Scientist: The target is a glutamyl-tRNA amidotransferase from Candidatus Marinimicrobia, possibly just one domain: MNFVEQLNESLKAAMRSKNQVQLKVIRELKTRIKMWEIDQIKEAGETDFIKLVQTAAKQRKEAIDLYQKGDRQDLVENEQAELDLLETYLPQMLTAPEVADLVAAVILETRAKSISDIGKVMPVVMQRAAGRADGKLIQQLVRTKLQHG

The starting design is a 92-residue minibinder: SDAEILEKLASILIARGEALVKQAKGRRNPKELRKLEEEFNREVKKVDNKEDAERAKLILKIIKKAEENDADEEEAKEIIKLIQDFFARRRQ

Modelled complex:
């Protein structure tokens, strides 16, 4: 099931159960996707959806930090509930060993031999990681592998 | 001018979104939907700016996808708001 079908089915379930937190989050995600598509003049793919969810989650984390400093635990709890739900749309993150294995496999497949080949390695690793790894971690591991083998 | 054509397209797209609201309430008018789409297709061809034309086409596609997925009244109203916000920013 693609992410559009998943969101639509989840919306219907949230309406039946009258889950207000779920309704708010799902409707926000659907609106963010539409806004992104209009801005980019293209249909969103899985990678784009993951990034939009990550942005929404980051905003909740920033709001939690603010509300904690203001001693507003009631607002923290609201934002945490939304954050927890947003995180269910994110894939399980790859561990550092898993990222290293992915990088090694791509380097072998692209026949990359030196740092000058980073431009052909990075896009393939990023695509295969599918948002399950930090781009900075990937770049660091690719650079290290191409410099030292 | 593109400004005048874009105003017409905004009006057509808003009307198409309002038809989606009516459909969510159990009221459907296939003749009106066909007329709106025909008018949209005529007007969008007049737009000189390719990005503006493609965005308008994408907005119509978004509305039609929402219709296919049985969008409720709340989603239809959000789409109308999104259309209004987009064209308001274009005027600035």
């Amino acid at each position: 099931m693609n992410f559009v079908e998943q969101l639509n089915e989840s919306l219907k379930a949230a309406m039946r159960s009258k889950n207000q937190v779920q309704l708010k989050v799902i409707r926000e995600l659907k609106t963010r996707i539409k806004m992104w598509e209009i801005d980019q003049i293209k249909e969103a793919g899985e990678t784009d959806f993951i990034k939009l969810v990550q942005t929404a989650a980051k905003q909740r984390k920033e709001a939690i930090d603010l509300y904690q400093k203001g001693d507003r635990q009631d607002l923290v709890e609201n934002e945490q509930a939304e954050l927890d739900l947003l995180e269910t749309y994110l894939p399980q993150m790859l561990t550092a060993p898993e990222v290293a294995d992915l990088v090694a496999a791509v380097i072998l497949e692209t026949r990359a031999k030196s740092i000058s080949d980073i431009g052909k390695v990075m896009p393939v690793v990023m695509q295969r990681a599918a948002g399950r790894a930090d781009g900075k971690l990937i770049q660091q591991l690719v650079r290290t592998k191409l410099q030292h083998g | 001018s593109d400004a005048e054509i874009l105003e017409k397209l905004a009006s057509i797209l808003i009307a198409r979104g309002e038809a989606l609201v009516k459909q969510a309430k159990g009221r459907r008018n296939p003749k009106e939907l066909r007329k709106l789409e025909e008018e949209f297709n005529r007007e969008v061809k007049k737009v000189d700016n390719k990005e503006d034309a493609e965005r308008a086409k994408l907005i119509l596609k978004i509305i039609k996808k929402a219709e296919e997925n049985d969008a409720d009244e709340e989603e239809a109203k959000e789409i109308i708001k999104l259309i209004q916000d987009f064209f308001a920013r274009r005027r600035q």

Where do they meet?

Colleague: Binder helices 3 and 4 lie against a mostly helical site. The target offers nonpolar Met35, Ile38 and Ile41, basic Arg27, Lys30 and Lys34, and acidic Glu37, Asp39 and Glu43, with Ile41 and Glu43 on a loop. All structures and outcomes here are computed, with each verdict resting on a prediction model's score for the interface rather than an experiment.

Scientist: Call the best design so far the template. What does Ile59Val + Leu82Ala do to it?

Colleague: That candidate ranks far lower. On helix 3, Val59 still touches target Ile38. On helix 4, Ala82 keeps target Met35 but loses the leucine's contact with Lys34. The binder shifts, and its Leu58 leaves target Glu37 and Ile41. Smaller side chains may fill the interface less well.

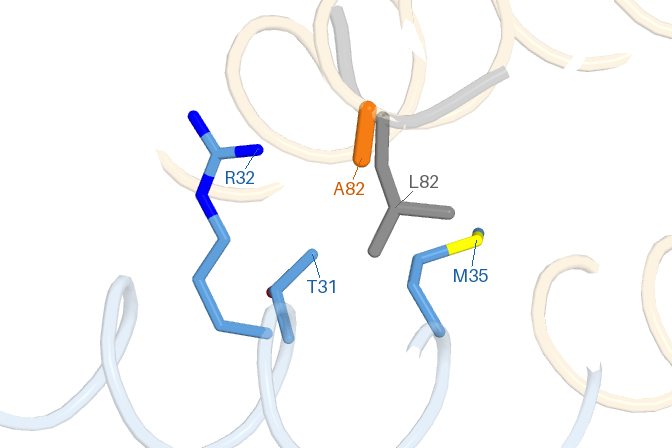
Leu82Ala near target Thr31, Arg32 and Met35, with the old binder laid onto the new pose, the old side chain gray, the new one orange and target residues blue. Only one of the repeated predictions is pictured each time, with dashes for its possible hydrogen bonds; only those that persist from model to model count as bonds in the text.

Scientist: How about Arg55Glu + Leu58Phe + Lys65Tyr + Glu78Leu?

Colleague: It is predicted to be very harmful, and the binder cannot be placed reliably. In the template, Arg55 on helix 3 hydrogen-bonds to the backbone of target Ile38 and Asp39, while Lys65 pairs with target Glu43. Glutamate cannot donate those bonds and tyrosine has no positive charge, which may explain the drop.

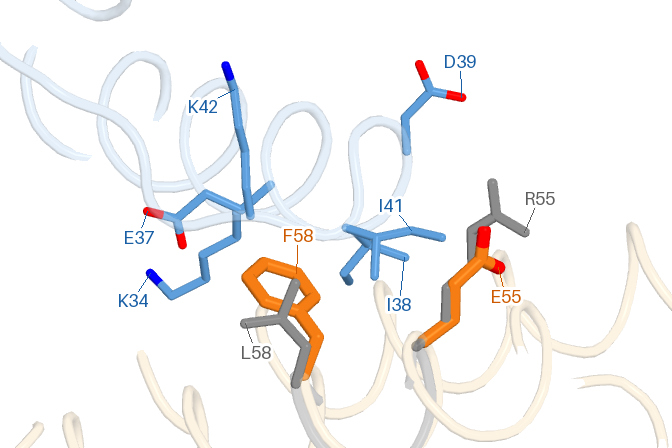
Leu58Phe + Arg55Glu laid onto the template's pose, with target Lys34, Glu37, Ile38, Asp39, Ile41 and Lys42.

Scientist: And Leu58Phe + Ile59Val + Glu75Gln + Leu82Asn?

Colleague: The ranking is about level, so the template stays. In a shifted pose, Phe58 adds target Ile38 and Lys42 to the leucine's contacts, and Val59 keeps Ile38. Gln75 gives up salt bridges to target Lys30 and Lys34, and Asn82 loses target Met35. However, binder Glu78 picks up Lys30, and binder Asp85 and Phe86 reach Met35, so gains plausibly offset losses.

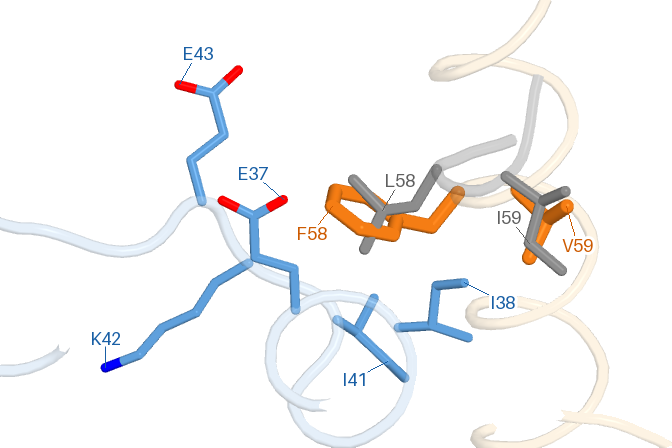
Leu58Phe + Ile59Val beside target Glu37, Ile38, Ile41, Lys42 and Glu43.

Scientist: What happens with Ile62Met + Lys65Arg + Asp72Tyr + Leu82Trp?

Colleague: It is far inferior by the score, with no dependable arrangement of the chains. Binder Ile62 normally rests against target Lys34 and Ile38, and loop residue Asp72 pairs with target Arg27. Tyrosine removes that charge, and tryptophan may crowd the space Leu82 fills, but the causes cannot be separated.

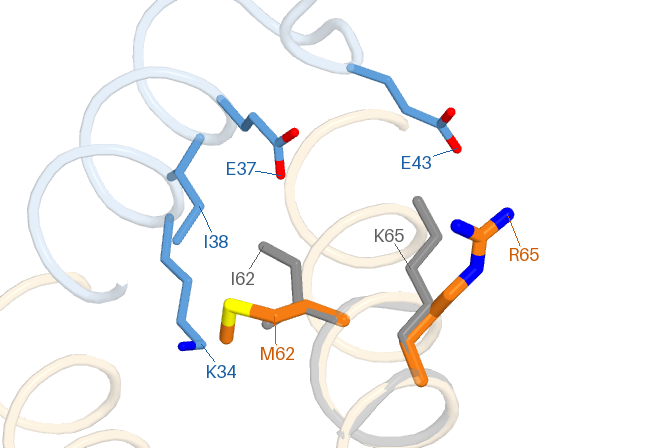
Ile62Met + Lys65Arg laid onto the template's pose, with target Lys34, Glu37, Ile38 and Glu43.

Scientist: What about Glu51Lys + Lys61Pro + Lys65Glu + Asp72Glu?

Colleague: This ranks much lower, and its placement is uncertain. Binder Lys61 and Lys65 both form salt bridges with target Glu43 in the template. Proline could disrupt helix 3, and Glu65 would put an acid opposite an acid.

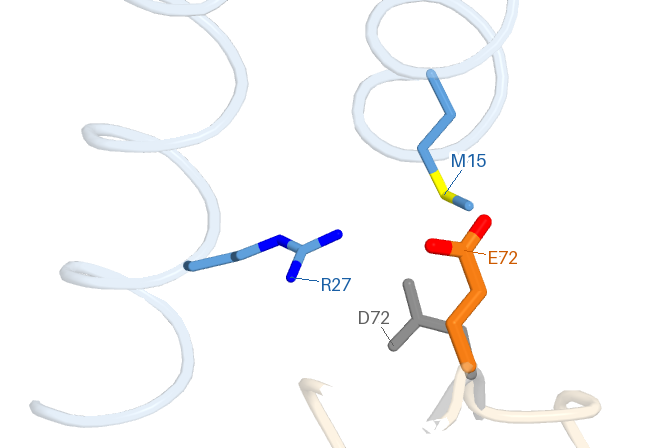
Asp72Glu laid onto the template's pose, with target Met15 and Arg27.

Scientist: How does Glu54Arg + Arg55Lys fare?

Colleague: By the score, it is much inferior. Arg54 rests on target Ile41, which the glutamate only grazes. Lys55 touches target Ile38, Asp39 and Ile41 without arginine's backbone hydrogen bonds, and binder Lys65 loses its bridge to target Glu43. Those polar losses may outweigh the added packing.

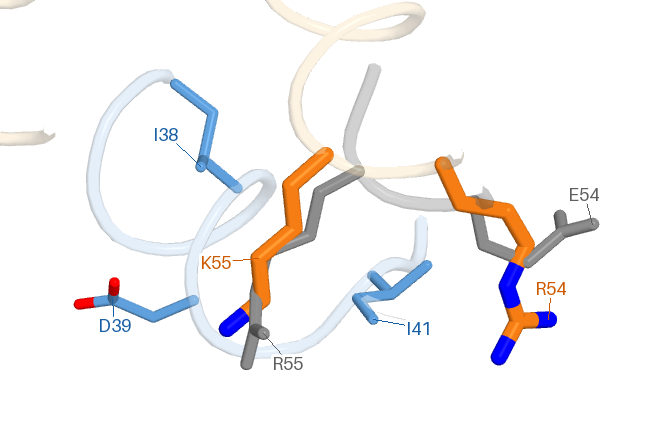
Arg55Lys + Glu54Arg beside target Ile38, Asp39 and Ile41.

Scientist: And Arg55Met + Glu78Arg?

Colleague: The pair is predicted to be very harmful, leaving no trustworthy pose. Methionine cannot reproduce Arg55's hydrogen bonds. Binder Glu78 only brushes target Thr31, but an arginine there might be repelled by the target's nearby basic residues.

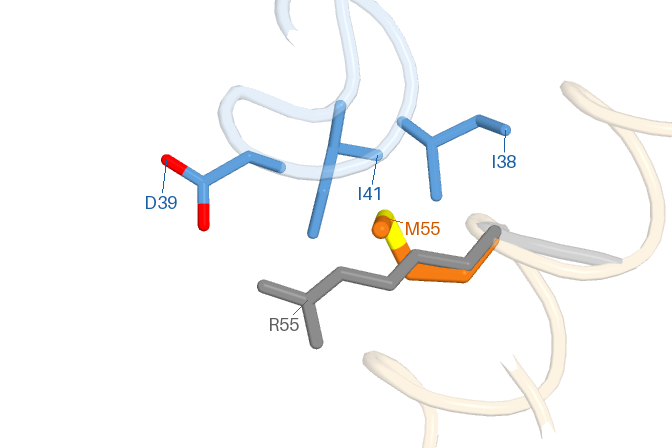
Arg55Met laid onto the template's pose, with target Ile38, Asp39 and Ile41.

Scientist: What comes of Leu58Lys + Asn69Lys?

Colleague: It ranks far below the template. Lys58 trades target Glu37 and Ile41 for Ile38, and Lys69 loses the asparagine's contact with target Asn8. The binder moves, breaking its bridges to target Glu43 and bringing its Glu78 near target Glu28, probably a poorer match of charges.

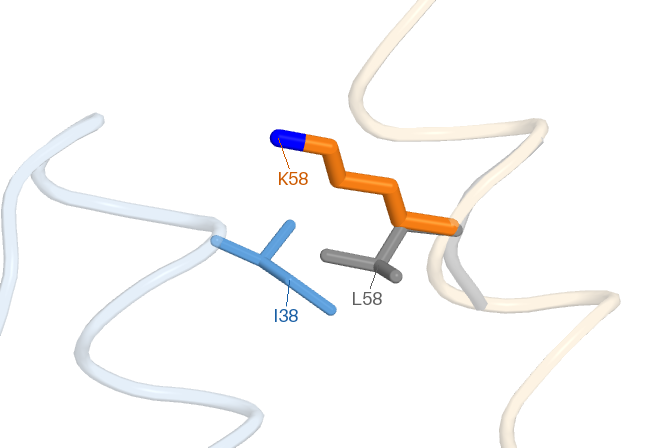
Leu58Lys near target Ile38, with the old binder laid onto the new pose.

Scientist: How about Ile62Glu + Ile79Asn?

Colleague: That one ranks lower. Glu62 gains a salt bridge with target Lys34 but loses Ile38, while Asn79 on helix 4 no longer holds Lys34. The bridges to target Glu43 also disappear. Lysine has a long hydrocarbon stem, and surrounding it with nonpolar side chains may matter more here than adding a partner for its charge.

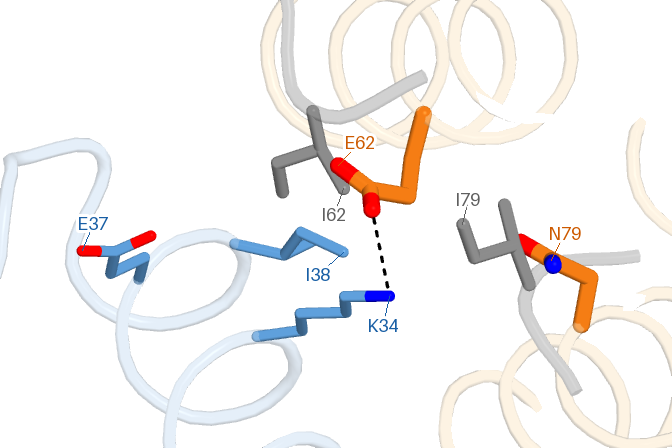
Ile62Glu + Ile79Asn beside target Lys34, Glu37 and Ile38.

Scientist: What does Arg55Phe + Lys65Arg do?

Colleague: It is predicted to do great harm, and no clear pose emerges. Arg65 preserves the charge facing target Glu43, whereas a phenyl ring cannot replace Arg55's bonds to the target backbone. Phe55 is the likelier cause, though it is not isolated.

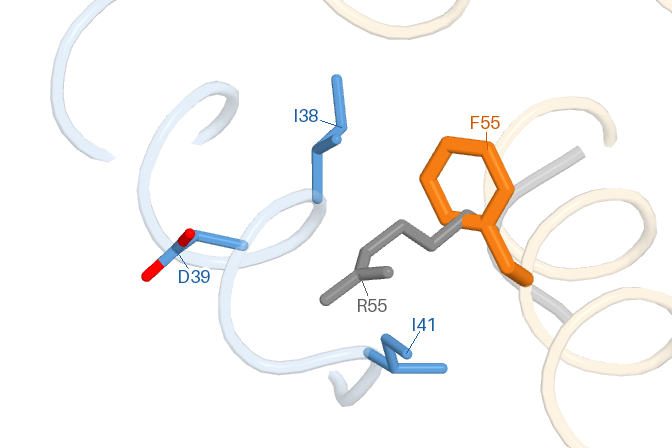
Arg55Phe with target Ile38, Asp39 and Ile41.

Scientist: And Glu51Trp + Leu58Asp + Lys61His + Glu75Tyr?

Colleague: This candidate is far inferior by the score, with its docking unresolved. Asp58 would place a negative charge where leucine meets target Glu37 and Ile41, and Tyr75 removes the acid serving target Lys30 and Lys34. Either could hurt, as could the other replacements.

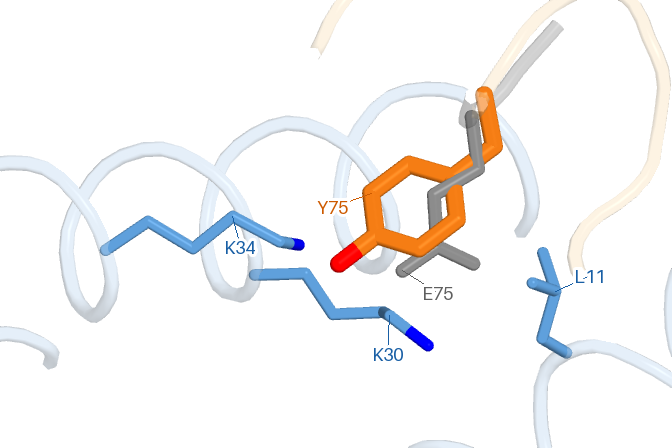
Glu75Tyr laid onto the template's pose, with target Leu11, Lys30 and Lys34.

Scientist: Where does Arg55Gln + Ile79Val rank?

Colleague: Much lower. Gln55 keeps the backbone hydrogen bond to target Ile38 but not to Asp39, and the shorter Val79 loses target Lys34. Binder Arg89 gains a bridge to Asp39, while binder Lys65 loses target Glu43. Partly imitating arginine seems insufficient, at least alongside reduced packing.

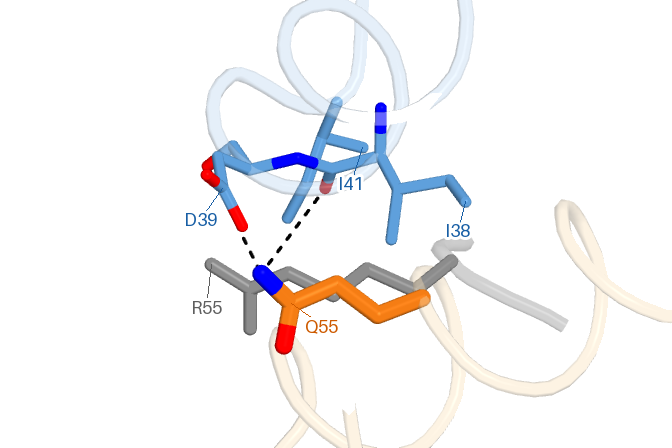
Arg55Gln beside target Ile38, Asp39 and Ile41.

Scientist: What about Lys46Gly + Arg55Lys?

Colleague: It is predicted to be harmful. Position 46, on binder helix 2, has no lasting target contact before or after. Lys55 again lies against target Ile38, Asp39 and Ile41 without the backbone bonds. That loss may be responsible, but glycine could also destabilize its helix.

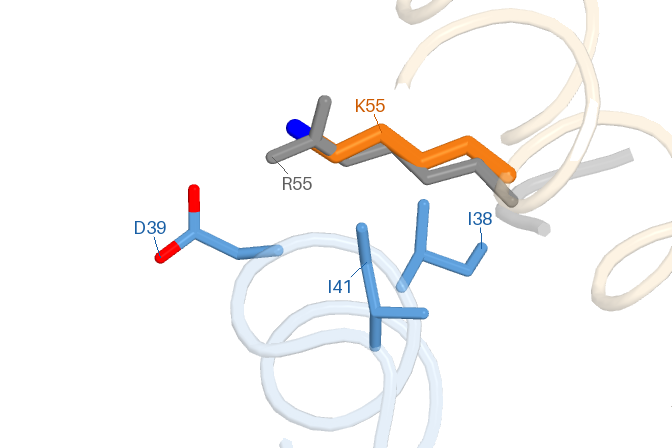
Arg55Lys beside target Ile38, Asp39 and Ile41.

Scientist: How does Glu51Ile + Glu78Asp compare?

Colleague: It is inferior by the score. Ile51 on helix 3 touches target Ile41 as the glutamate does, and Asp78 only skims target Arg27 and Thr31. Binder Lys65 loses its bridge to target Glu43, but contacts at the replaced positions explain little.

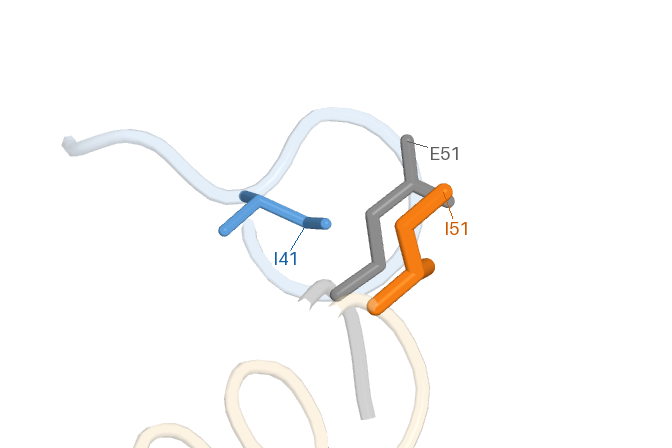
Glu51Ile beside target Ile41.

Scientist: And Asp72Val + Glu74Gln?

Colleague: The candidate ranks far lower. Val72 loses the salt bridge to target Arg27 and merely grazes Met15, while Gln74 on helix 4 stays against Arg27. Both replacements remove an acid beside that arginine, suggesting that negative charge matters here.

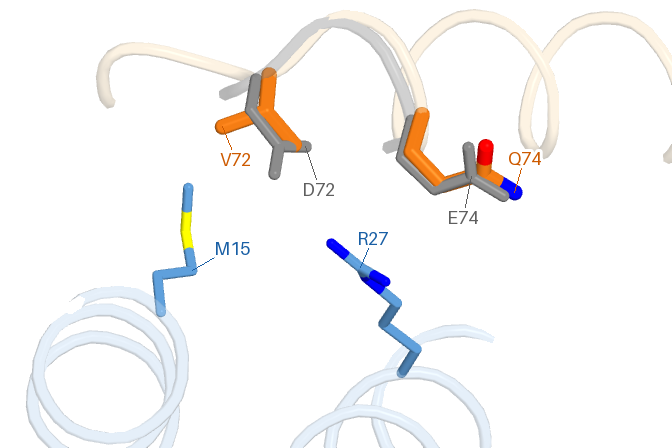
Asp72Val + Glu74Gln beside target Met15 and Arg27.

Scientist: What happens with Leu58Gln + Leu82Ile?

Colleague: It ranks higher and becomes the template. Gln58 keeps target Glu37 and Ile41 and adds Lys42. Ile82 retains target Lys34 and Met35, although binder Lys61 loses its bridge to target Glu43. Glutamine may suit this partly charged edge, while isoleucine preserves nonpolar packing, but neither can take the credit alone.

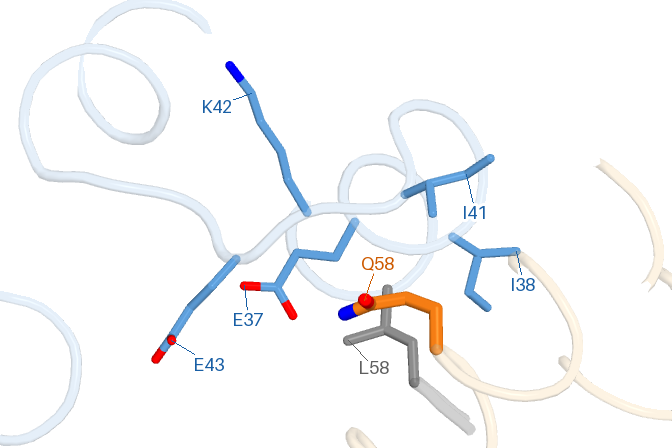
Leu58Gln beside target Glu37, Ile38, Ile41, Lys42 and Glu43.

Scientist: On that template, what does Arg55Lys + Lys65Arg + Asn69Asp + Glu78Asp do?

Colleague: The set is predicted to be helpful, and all four are carried forward. Lys55 exchanges the backbone bonds for a salt bridge with target Asp39. Arg65 keeps the bridges to target Glu37 and Glu43 that lysine makes in this template, and also lies against Glu43. Asp69 turns a glancing contact with target Asn8 into a hydrogen bond. Asp78 retains this template's hydrogen bond to target Thr31 and adds packing there, while binder Gln58 reaches target Ile38.

Lys55, Arg65 and Asp78 all appear in lower-ranking candidates too, so their value probably depends on their company. In those candidates, Lys55 lacks the bridge to Asp39.

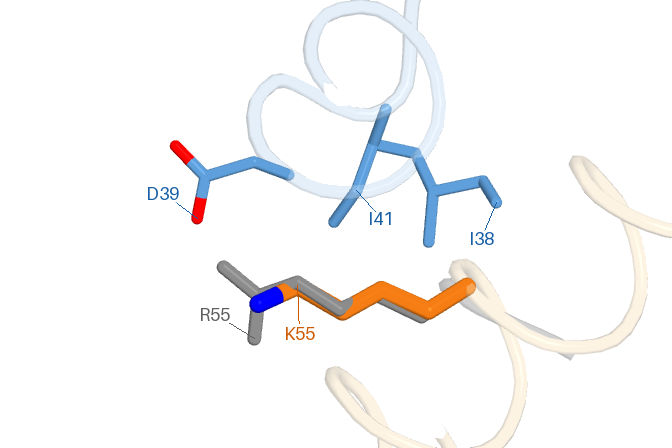
Arg55Lys with target Ile38, Asp39 and Ile41.

Scientist: How about Leu33Ile + Asp48Glu + Ala56Thr + Phe87Tyr?

Colleague: It is predicted to be harmless, ranking about the same, and the template stays. These binder positions lie in helix 2, a loop, helix 3 and helix 4, respectively. None consistently touches the target in either form, which probably explains the tie, although binder Ile82 gains contact with target Thr31.

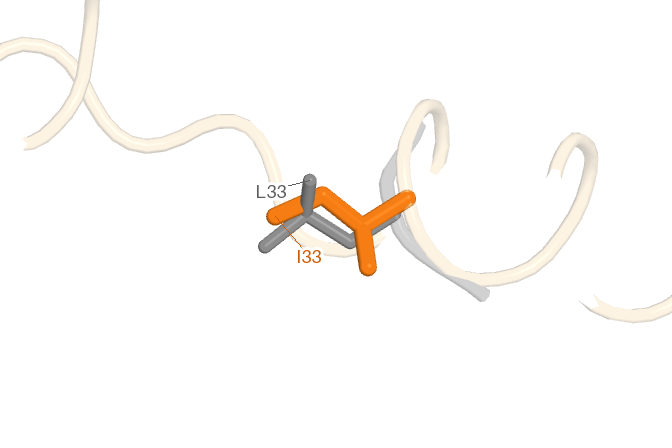
Leu33Ile, with no target residue near enough to be drawn.

Scientist: Which design is best overall?

Colleague: The one carrying Arg55Lys + Leu58Gln + Lys65Arg + Asn69Asp + Glu78Asp + Leu82Ile. It ranks far higher than the start, and its interface is predicted with confidence.

Its sequence is: SDAEILEKLASILIARGEALVKQAKGRRNPKELRKLEEEFNREVKKVDNKEDAEKAKQILKIIKRAEEDDADEEEAKDIIKIIQDFFARRRQ

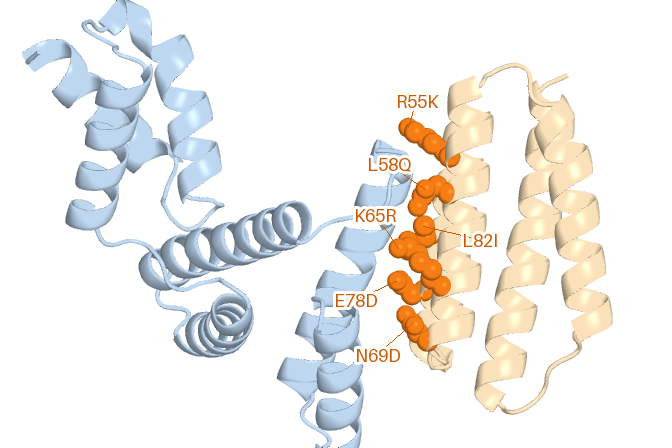
The whole final complex, with the target pale blue, the binder pale orange and side chains that differ from the start as orange spheres.

Scientist: So what does this target want from a binder?

Colleague: The predictions favor a nonpolar centre, with binder Ile59, Ile62, Ile79, Ile82 and Phe86 covering target Lys34, Met35 and Ile38. On one side, they favor acids: binder Asp72 and Glu74 beside target Arg27, and binder Glu75 against target Lys30 and Lys34. On the other, they favor bases: binder position 65 facing target Glu37 and Glu43, and position 55 packing against target Ile38 and Ile41 while bonding to the backbone or pairing with Asp39. Polar side chains complete the rim, with binder Gln58 reaching the target loop, and binder Asp69 and Asp78 hydrogen-bonding to target Asn8 and Thr31.

Because the replacements come in groups, the warnings are inferences. The predictions disfavor an uncharged or acidic residue at binder position 55, a charged one at 58, loss of the positive charge at 65, and removal of the acids at 72 and 74. They also argue against proline or glycine within the helices, and against shrinking the central side chains or making them polar unless other contacts compensate.